Mutations in a nanobody designed against an Amycolatopsis DUF4279 protein

The binder covered a patch of strands and adjoining loops on its target, a DUF4279 domain-containing protein from Amycolatopsis. The strands presented aromatic side chains among charged ones, and one loop carried an arginine, a proline and a serine in succession. All structures and outcomes here were computed, and none was measured in a laboratory.

Target sequence: MGEIDYRTQGSWAKVSLRVPLGALSLEQVERIVGRPTDLDGRGRPSDHWWIVDFYGKEGESLERQLDLLAEMICTYREGLIEVGRQADGINVFIGWEPRRGQDSVGFDANLISSLAEIGGRIILDIMTDDCDHDCESIS

Starting nanobody: QVQLVESGGGLVQAGDSLRLSCAASGRTYSLFAMGWFRQAPGKERERVASIDIFGGFIDYADSVKGRFTISRDNAKRTLYLQMNTLKPEDTAVYYCAAEDFLDEAYWGQGTQVTVSS

Predicted structure:
């Protein structure tokens, strides 16, 4: 199970929206946004983050996850604007394993302007093929 | 699978400095969050410091602010903790922890830090 090479299964992505805790506590972010964190990070490095996960139980496509992200920002607009002013940032984390050879992702104007309004940024982490010495490092 | 290996622990006197290192090996997505946790005998494990993938979002436990500095080198997949002005209260097993974009968490075996008065 844990040794399956998912790269041979095509394109794969996970999108999440994350707010680092510090300036605001978890309870404060949850209250301001009006939504609980999707991942209780107690006892993990992420226990200092409020997180919304768009991958879901079944693994939505990257495009579907971006649509869900836009819908979520729309639903919680006022709270996310306020958190964007008070917190240390709002980050959209995208872990992406593209198809071999060539792949692409698009960000439409609705998503871009929604992110700008809440003060969010996109962090795109691209997983390349595993290799011993001639591949780019993934960090 | 990813392995985290801590180093740099030991026995020191109060007021001394120590630098902990944690090297990550193995294949995974980027480690979006890394941190140091510690556990003293009879106490719950507590977060000491955490750092995001960019190094811009750093958080410290109140008990270590101003004395400890967390940093990471993403190219080497290595996490550091510079511990200055050590106190007996800092005595604990220190654990490196990391979390990737798949929400998988990784833990080292821990390194003992003992601060004698």
């Amino acid at each position: 199970m844990g040794e399956i090479d998912y790269r041979t299964q095509g394109s794969w992505a996970k999108v999440s929206l994350r707010v680092p805790l510090g300036a605001l506590s978890l309870e404060q972010v949850e209250r301001i946004v009006g939504r609980p964190t999707d991942l209780d990070g107690r006892g993990r490095p992420s226990d200092h983050w409020w997180i919304v996960d768009f991958y879901g139980k079944e693994g939505e496509s990257l495009e579907r996850q971006l649509d869900l992200l836009a819908e979520m920002i729309c639903t919680y607009r006022e709270g996310l604007i306020e958190v964007g002013r008070q917190a240390d940032g709002i980050n959209v984390f995208i872990g992406w394993e593209p198809r071999r050879g060539q792949d692409s992702v698009g960000f439409d104007a609705n998503l871009i302007s929604s992110l700008a309004e809440i003060g969010g940024r996109i962090i795109l982490d691209i997983m390349t093929d595993d290799c011993d010495h001639d591949c780019e490092s993934i960090s | 699978q990813v392995q985290l290996v801590e180093s740099g622990g030991g026995l020191v006197q109060a007021g001394d400095s120590l630098r902990l290192s944690c090297a990550a090996s193995g294949r995974t997505y980027s480690l979006f969050a890394m941190g140091w946790f510690r556990q003293a005998p009879g106490k719950e494990r507590e977060r000491v410091a955490s750092i995001d993938i960019f190094g811009g979002f750093i958080d410290y436990a109140d008990s270590v602010k101003g004395r400890f500095t967390i940093s990471r080198d993403n190219a080497k997949r290595t996490l550091y903790l510079q511990m200055n002005t050590l106190k007996p209260e800092d005595t604990a097993v220190y654990y490196c922890a990391a979390e990737d974009f798949l929400d998988e968490a990784y833990w080292g075996q821990g390194t003992q830090v003992t601060v004698s008065s």

Numbering runs sequentially along each chain, without an antibody scheme. Each trial mutated the best binder so far, called the parent sequence.

Trial 1. With S30→N in CDR1, affinity was predicted to stay about level. The serine had hydrogen-bonded to target D125, whereas asparagine only grazed target M127. Those bonds appeared dispensable, and the parent sequence was kept.

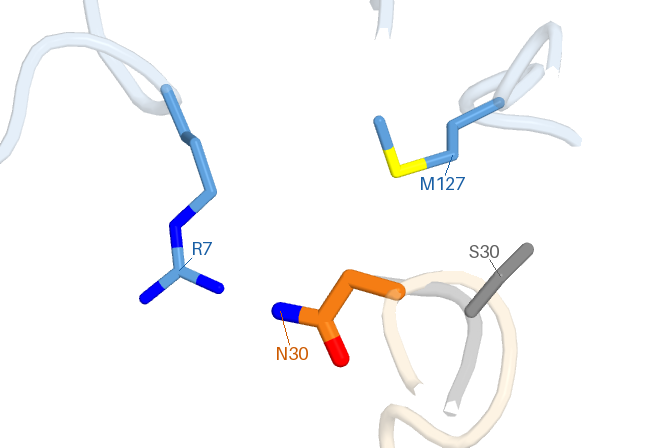
S30→N near target R7 and M127, with the old binder overlaid on the new pose; close-ups show old side chains gray, new ones orange and target residues blue. Only one of the repeated predictions is pictured each time, with dashes for its possible hydrogen bonds; the text follows the consensus of the predictions, so the two can differ.

Trial 2. With A33→G in CDR1 and F101→W in CDR3, the modelled complex seemed about as tightly bound. Glycine nearly lost alanine's contact with target P45. Tryptophan exchanged target F93, I94 and D125 for W12 and K14, remaining against G95. Gains and losses may have cancelled, and neither mutation was retained.

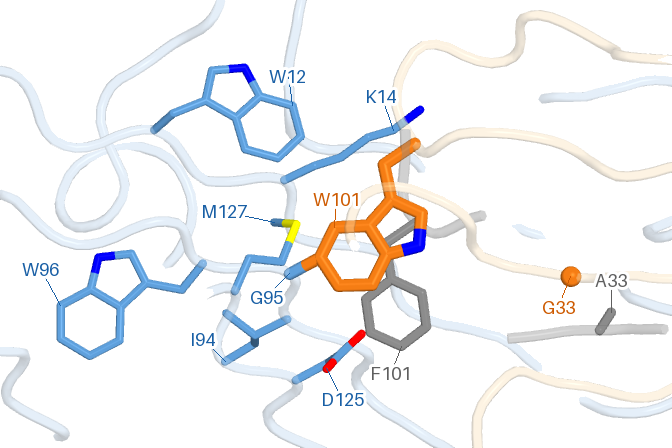
A33→G and F101→W, with target W12, K14, G95 and D125.

Trial 3. Predicted binding after A97→V and E99→R in CDR3 was far weaker, with no reliable placement of the binder. The alanine had rested on target P45, while the glutamate formed a salt bridge with target R44 and hydrogen bonds with S46. Arginine plausibly repelled R44, though valine may also have contributed. Both were discarded.

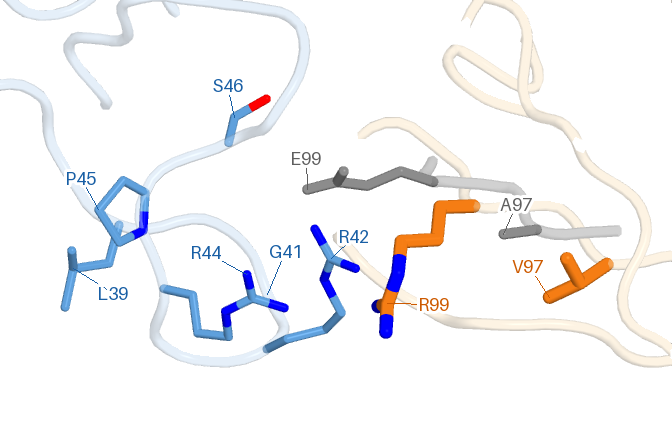
A97→V and E99→R beside target R44, P45 and S46.

Trial 4. Against the parent sequence, the variant with G35→D in CDR1 and D59→E in CDR2 lost on predicted affinity. The glycine had lain just within reach of target P45, and D59 had hydrogen-bonded to target H48. No dependable pose emerged to explain the loss, although a charge beside the proline could have been costly. Neither was kept.

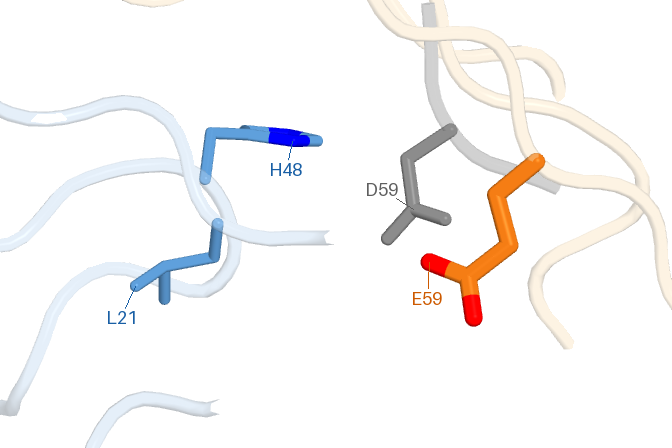
D59→E near target L21 and H48.

Trial 5. The modelled interface after F101→Y was plausibly more stable. Phenylalanine had lain against target F93, I94, G95 and D125. In a shifted pose, tyrosine left F93 and I94, reached W12 and M127, and hydrogen-bonded to D125 and, through its backbone, K14. Its hydroxyl probably suited a site mixing nonpolar surface with a carboxylate. This variant became the parent sequence.

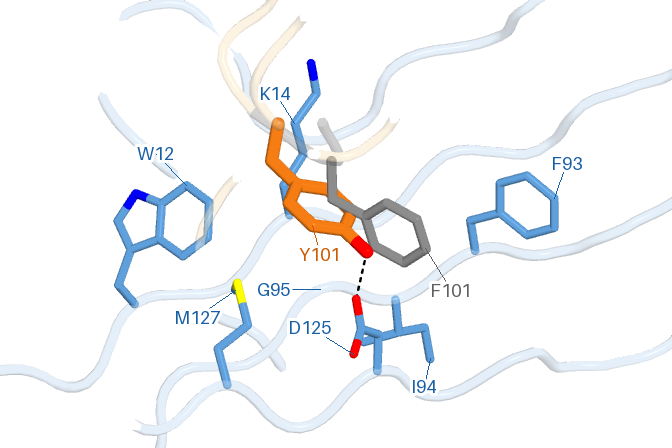
F101→Y among target W12, K14, F93, G95, D125 and M127.

Trial 6. The variant with F32→Q in CDR1 and D52→G in CDR2 was predicted to engage the target far less strongly than the parent sequence. Glutamine kept phenylalanine's neighbours, target R18 and F93, adding a hydrogen bond to R18 and contact with W49. Glycine gave up aspartate's hydrogen bond and packing with W49. Losing either the ring or the aspartate could have been responsible, and both mutations were dropped.

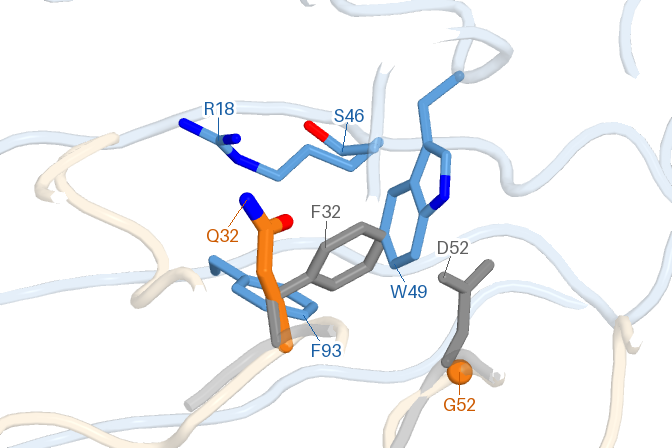
F32→Q and D52→G near target R18, W49 and F93, with the old binder overlaid on the new pose.

Trial 7. With D103→H in CDR3, affinity was expected to fall. Aspartate had formed a salt bridge with target K14, despite lying near the like-charged target D53. Histidine touched target L39 but offered K14 only a hydrogen bond, and binder E99 lost its salt bridge to target R44. The lost charge pairing probably outweighed any relief of repulsion, and aspartate stayed.

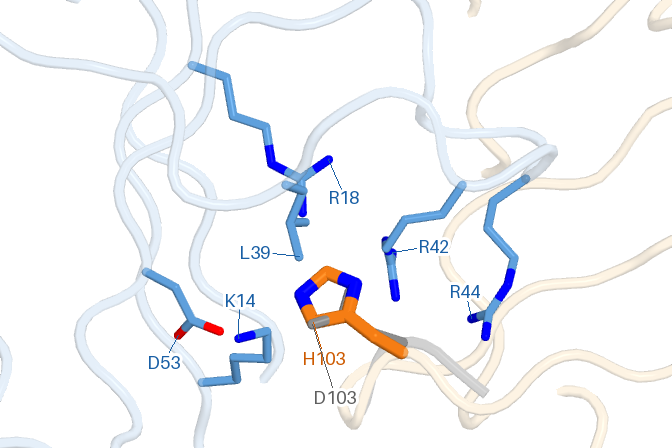
D103→H with target K14, L39, R44 and D53.

Trial 8. With Y101→F and L102→W in CDR3, the modelled complex seemed more loosely bound. Phenylalanine lost tyrosine's hydrogen bond and packing with target D125, while tryptophan met the same target residues as leucine, W12 and Y55. This agreed with the value of the hydroxyl suggested by trial 5, although tryptophan was not tested alone. Neither was retained.

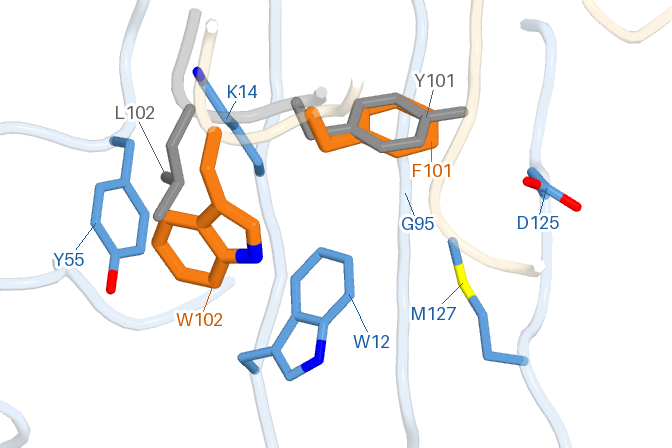
Y101→F and L102→W near target W12, Y55 and D125.

Trial 9. Predicted binding after F57→N in CDR2 was weaker. The ring had covered target W49, N91 and I123, whereas asparagine touched P20 and W49. A small amide probably buried this largely nonpolar surface less well, and phenylalanine was kept.

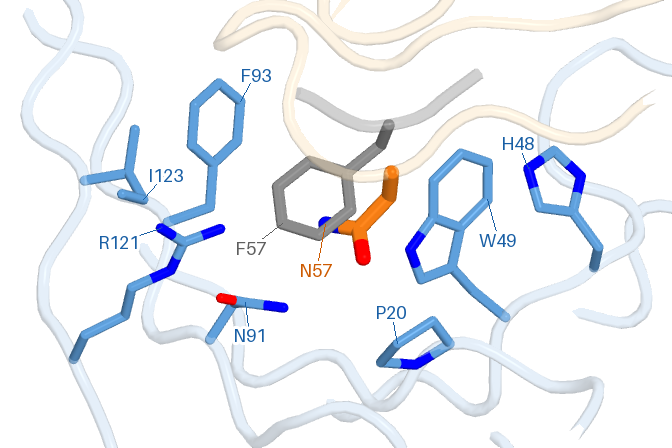
F57→N with target P20, W49, N91 and I123.

Trial 10. Against the parent sequence, the variant with S50→Y in CDR2 and L102→P lost heavily on predicted affinity. Tyrosine replaced serine's hydrogen bonds to target H48 and the P45 backbone with packing there and a hydrogen bond to W49. Proline left target W12 and Y55 for K14. The pose shifted, and framework F37 lost target G43 and R44. Added bulk or a constrained CDR3 could have caused this, and both mutations were discarded.

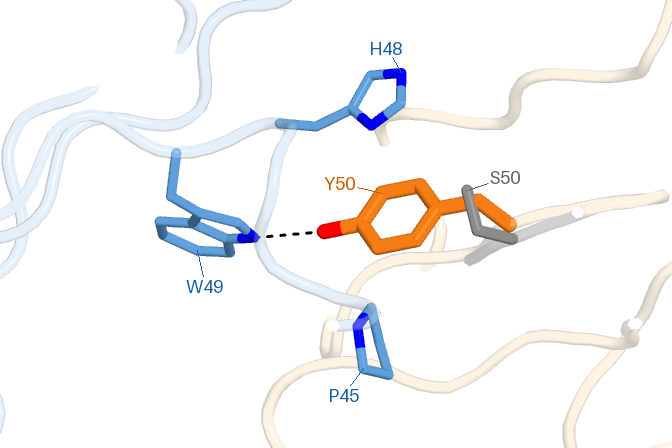
S50→Y beside target P45, H48 and W49, with the old binder overlaid on the new pose.

Trial 11. The modelled interface after A97→Y and E99→W was plausibly much less stable, and no trustworthy pose was found. Both original residues had lain against target P45, with the glutamate also bonded to R44 and S46. Large rings probably crowded this loop while removing its charge partner. The parent sequence stood.

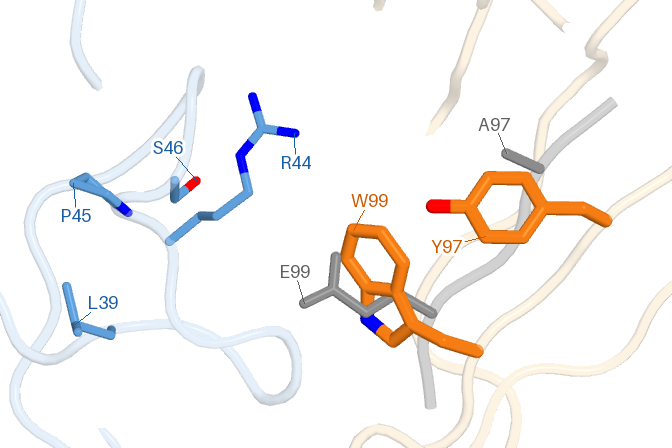
A97→Y and E99→W near target R44, P45 and S46.

Trial 12. The variant with F32→W and A33→I in CDR1 was predicted to engage the target more strongly than the parent sequence. In a shifted pose, tryptophan kept target R18 and F93, isoleucine kept target P45, and both extended to S46 and W49. The larger side chains plausibly filled the space between loop and strands, though their contributions were not separated. Both entered the parent sequence.

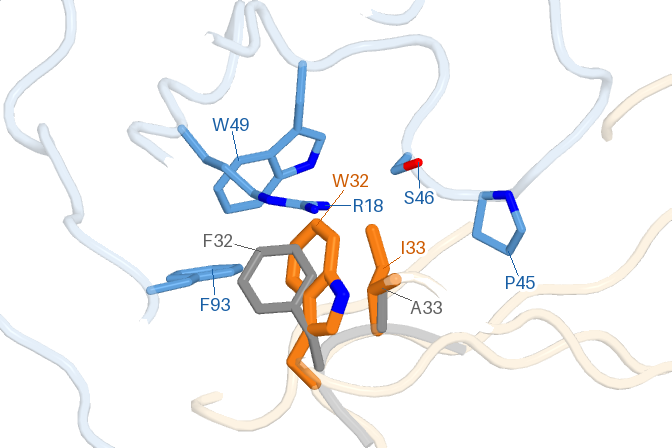
F32→W and A33→I with target R18, P45, S46, W49 and F93, the old binder overlaid on the new pose.

Trial 13. With T28→S in CDR1, affinity was expected to remain much the same. Threonine had only brushed target M127, and serine made no lasting contact, suggesting a peripheral position. The mutation was not retained.

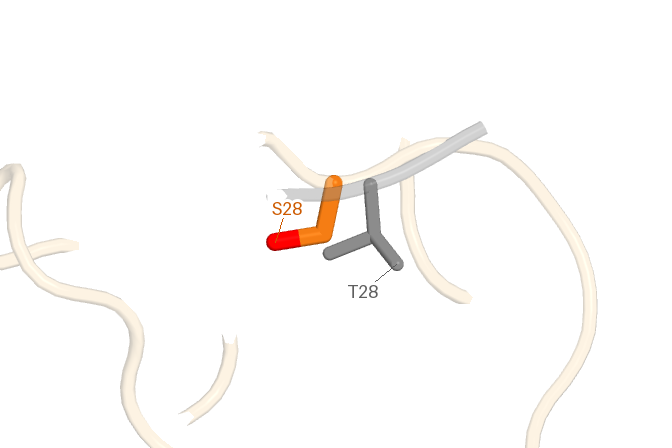
T28→S with the old binder overlaid on the new pose and no target residue close enough to draw.

Trial 14. With Y29→G and G35→T in CDR1, the modelled complex seemed about as tightly bound. Glycine lost tyrosine's contact with target M127 and hydrogen bond to target E97. Threonine turned a glancing contact with target P45 into packing and a hydrogen bond to its backbone. The effects may have offset each other, and the parent sequence was unchanged.

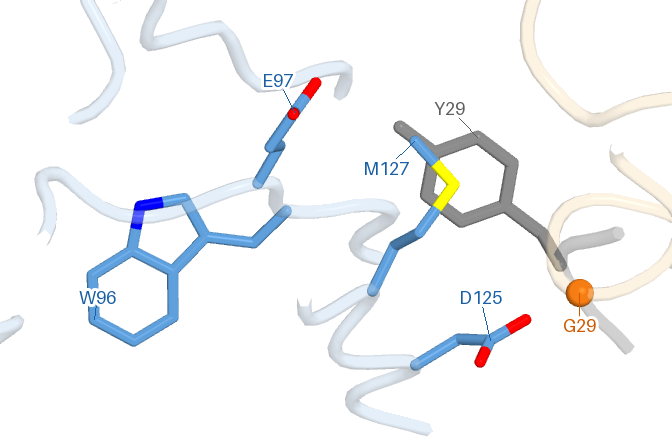
Y29→G near target E97, D125 and M127.

Trial 15. Predicted binding after E99→I was far weaker. Glutamate had formed salt bridges with target R42 and R44 and hydrogen bonds with S46. Isoleucine, capable of neither, held no consistent contact, and the pose shifted. This single mutation pointed to the carboxylate as an anchor, and glutamate was kept.

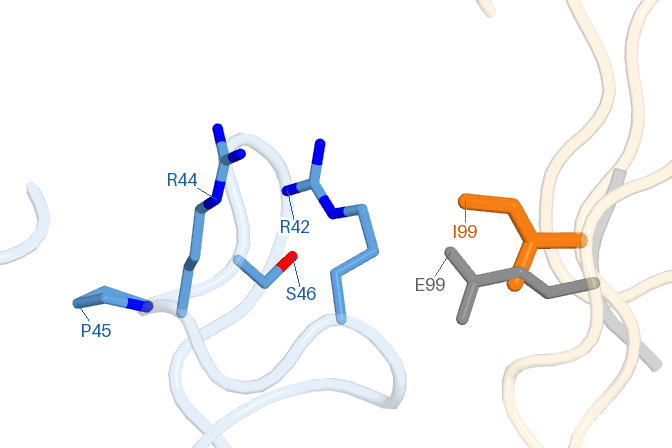
E99→I beside target R42, R44, P45 and S46.

Trial 16. Against the parent sequence, the variant with W32→L and F57→L lost by a wide margin on predicted affinity. In a shifted pose, L32 kept target R18 and F93 but lost S46 and W49, while L57 kept target P20 and also lost W49. Hydrophobicity without the reach of a ring seemed insufficient at one or both positions. Neither mutation was kept.

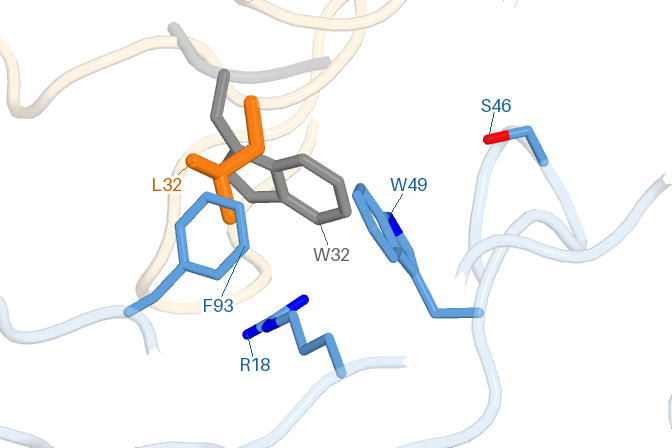
W32→L with target R18, S46, W49 and F93.

Trial 17. The modelled interface after L102→D and D103→H was plausibly more stable. Position 102 traded leucine's contacts with target W12 and G95 for a salt bridge with K14. Position 103 gave up salt bridges with target K14, R18, R42 and R44, instead lying against L39, I51 and D53 and hydrogen-bonding to D53. D103→H alone had lowered predicted affinity in trial 7, so D102 may have compensated by taking over K14, although the parent sequence also differed. Both were carried forward.

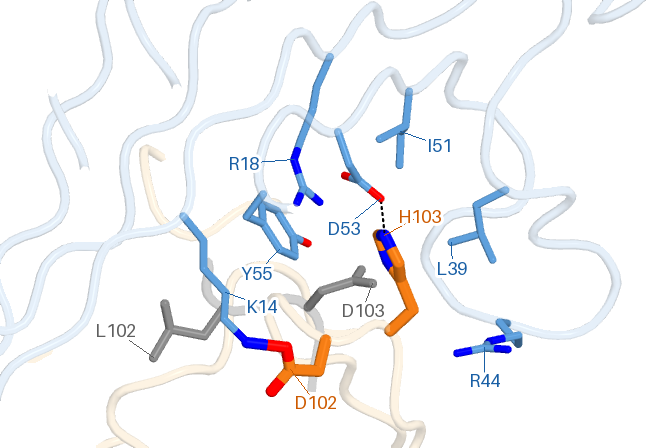
L102→D and D103→H with target K14, L39, I51 and D53.

Trial 18. The E99→R variant was predicted to engage the target far less strongly than the parent sequence, and it could not be placed with confidence. The substitution removed the carboxylate that bonded to target R44 and S46 and probably set like charges together. Glutamate was retained.

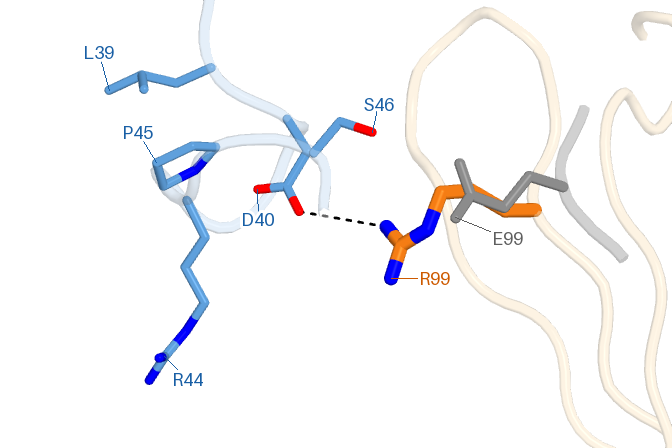
E99→R near target R44, P45 and S46.

The best design overall was that of trial 17, carrying F32→W, A33→I, F101→Y, L102→D and D103→H. Its interface was modelled with confidence, and its predicted binding was far stronger than that of the starting nanobody.

Final nanobody: QVQLVESGGGLVQAGDSLRLSCAASGRTYSLWIMGWFRQAPGKERERVASIDIFGGFIDYADSVKGRFTISRDNAKRTLYLQMNTLKPEDTAVYYCAAEDYDHEAYWGQGTQVTVSS

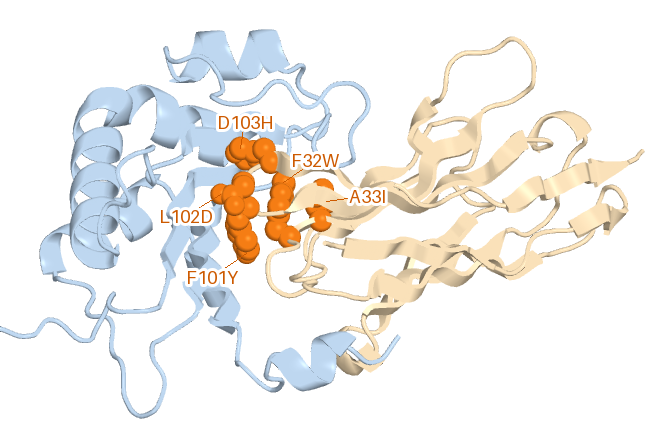
The final complex, with the target pale blue, the binder pale orange and side chains differing from the start as orange spheres.

The predictions favored, above all, glutamate at binder position 99, facing target R44 and S46. They also favored tyrosine at 101, bonding to target D125, and aromatic rings at 32 and 57 around target W49, with W32 best in combination with I33 over target P45. An acid within reach of target K14 appeared valuable, and H103 was favored only alongside D102. Binder F37, R47, F54 and D59 also lined the interface but were never varied alone, while positions 28 and 30 tolerated conservative changes.

The predictions disfavored basic or nonpolar residues at 99, smaller non-aromatic side chains at 32 or 57, and leaving target K14 without an acidic partner. Bulk at 50 or 97, glycine at 52, proline or tryptophan at 102 and aspartate at 35 also warranted caution, although each was tested only alongside another mutation.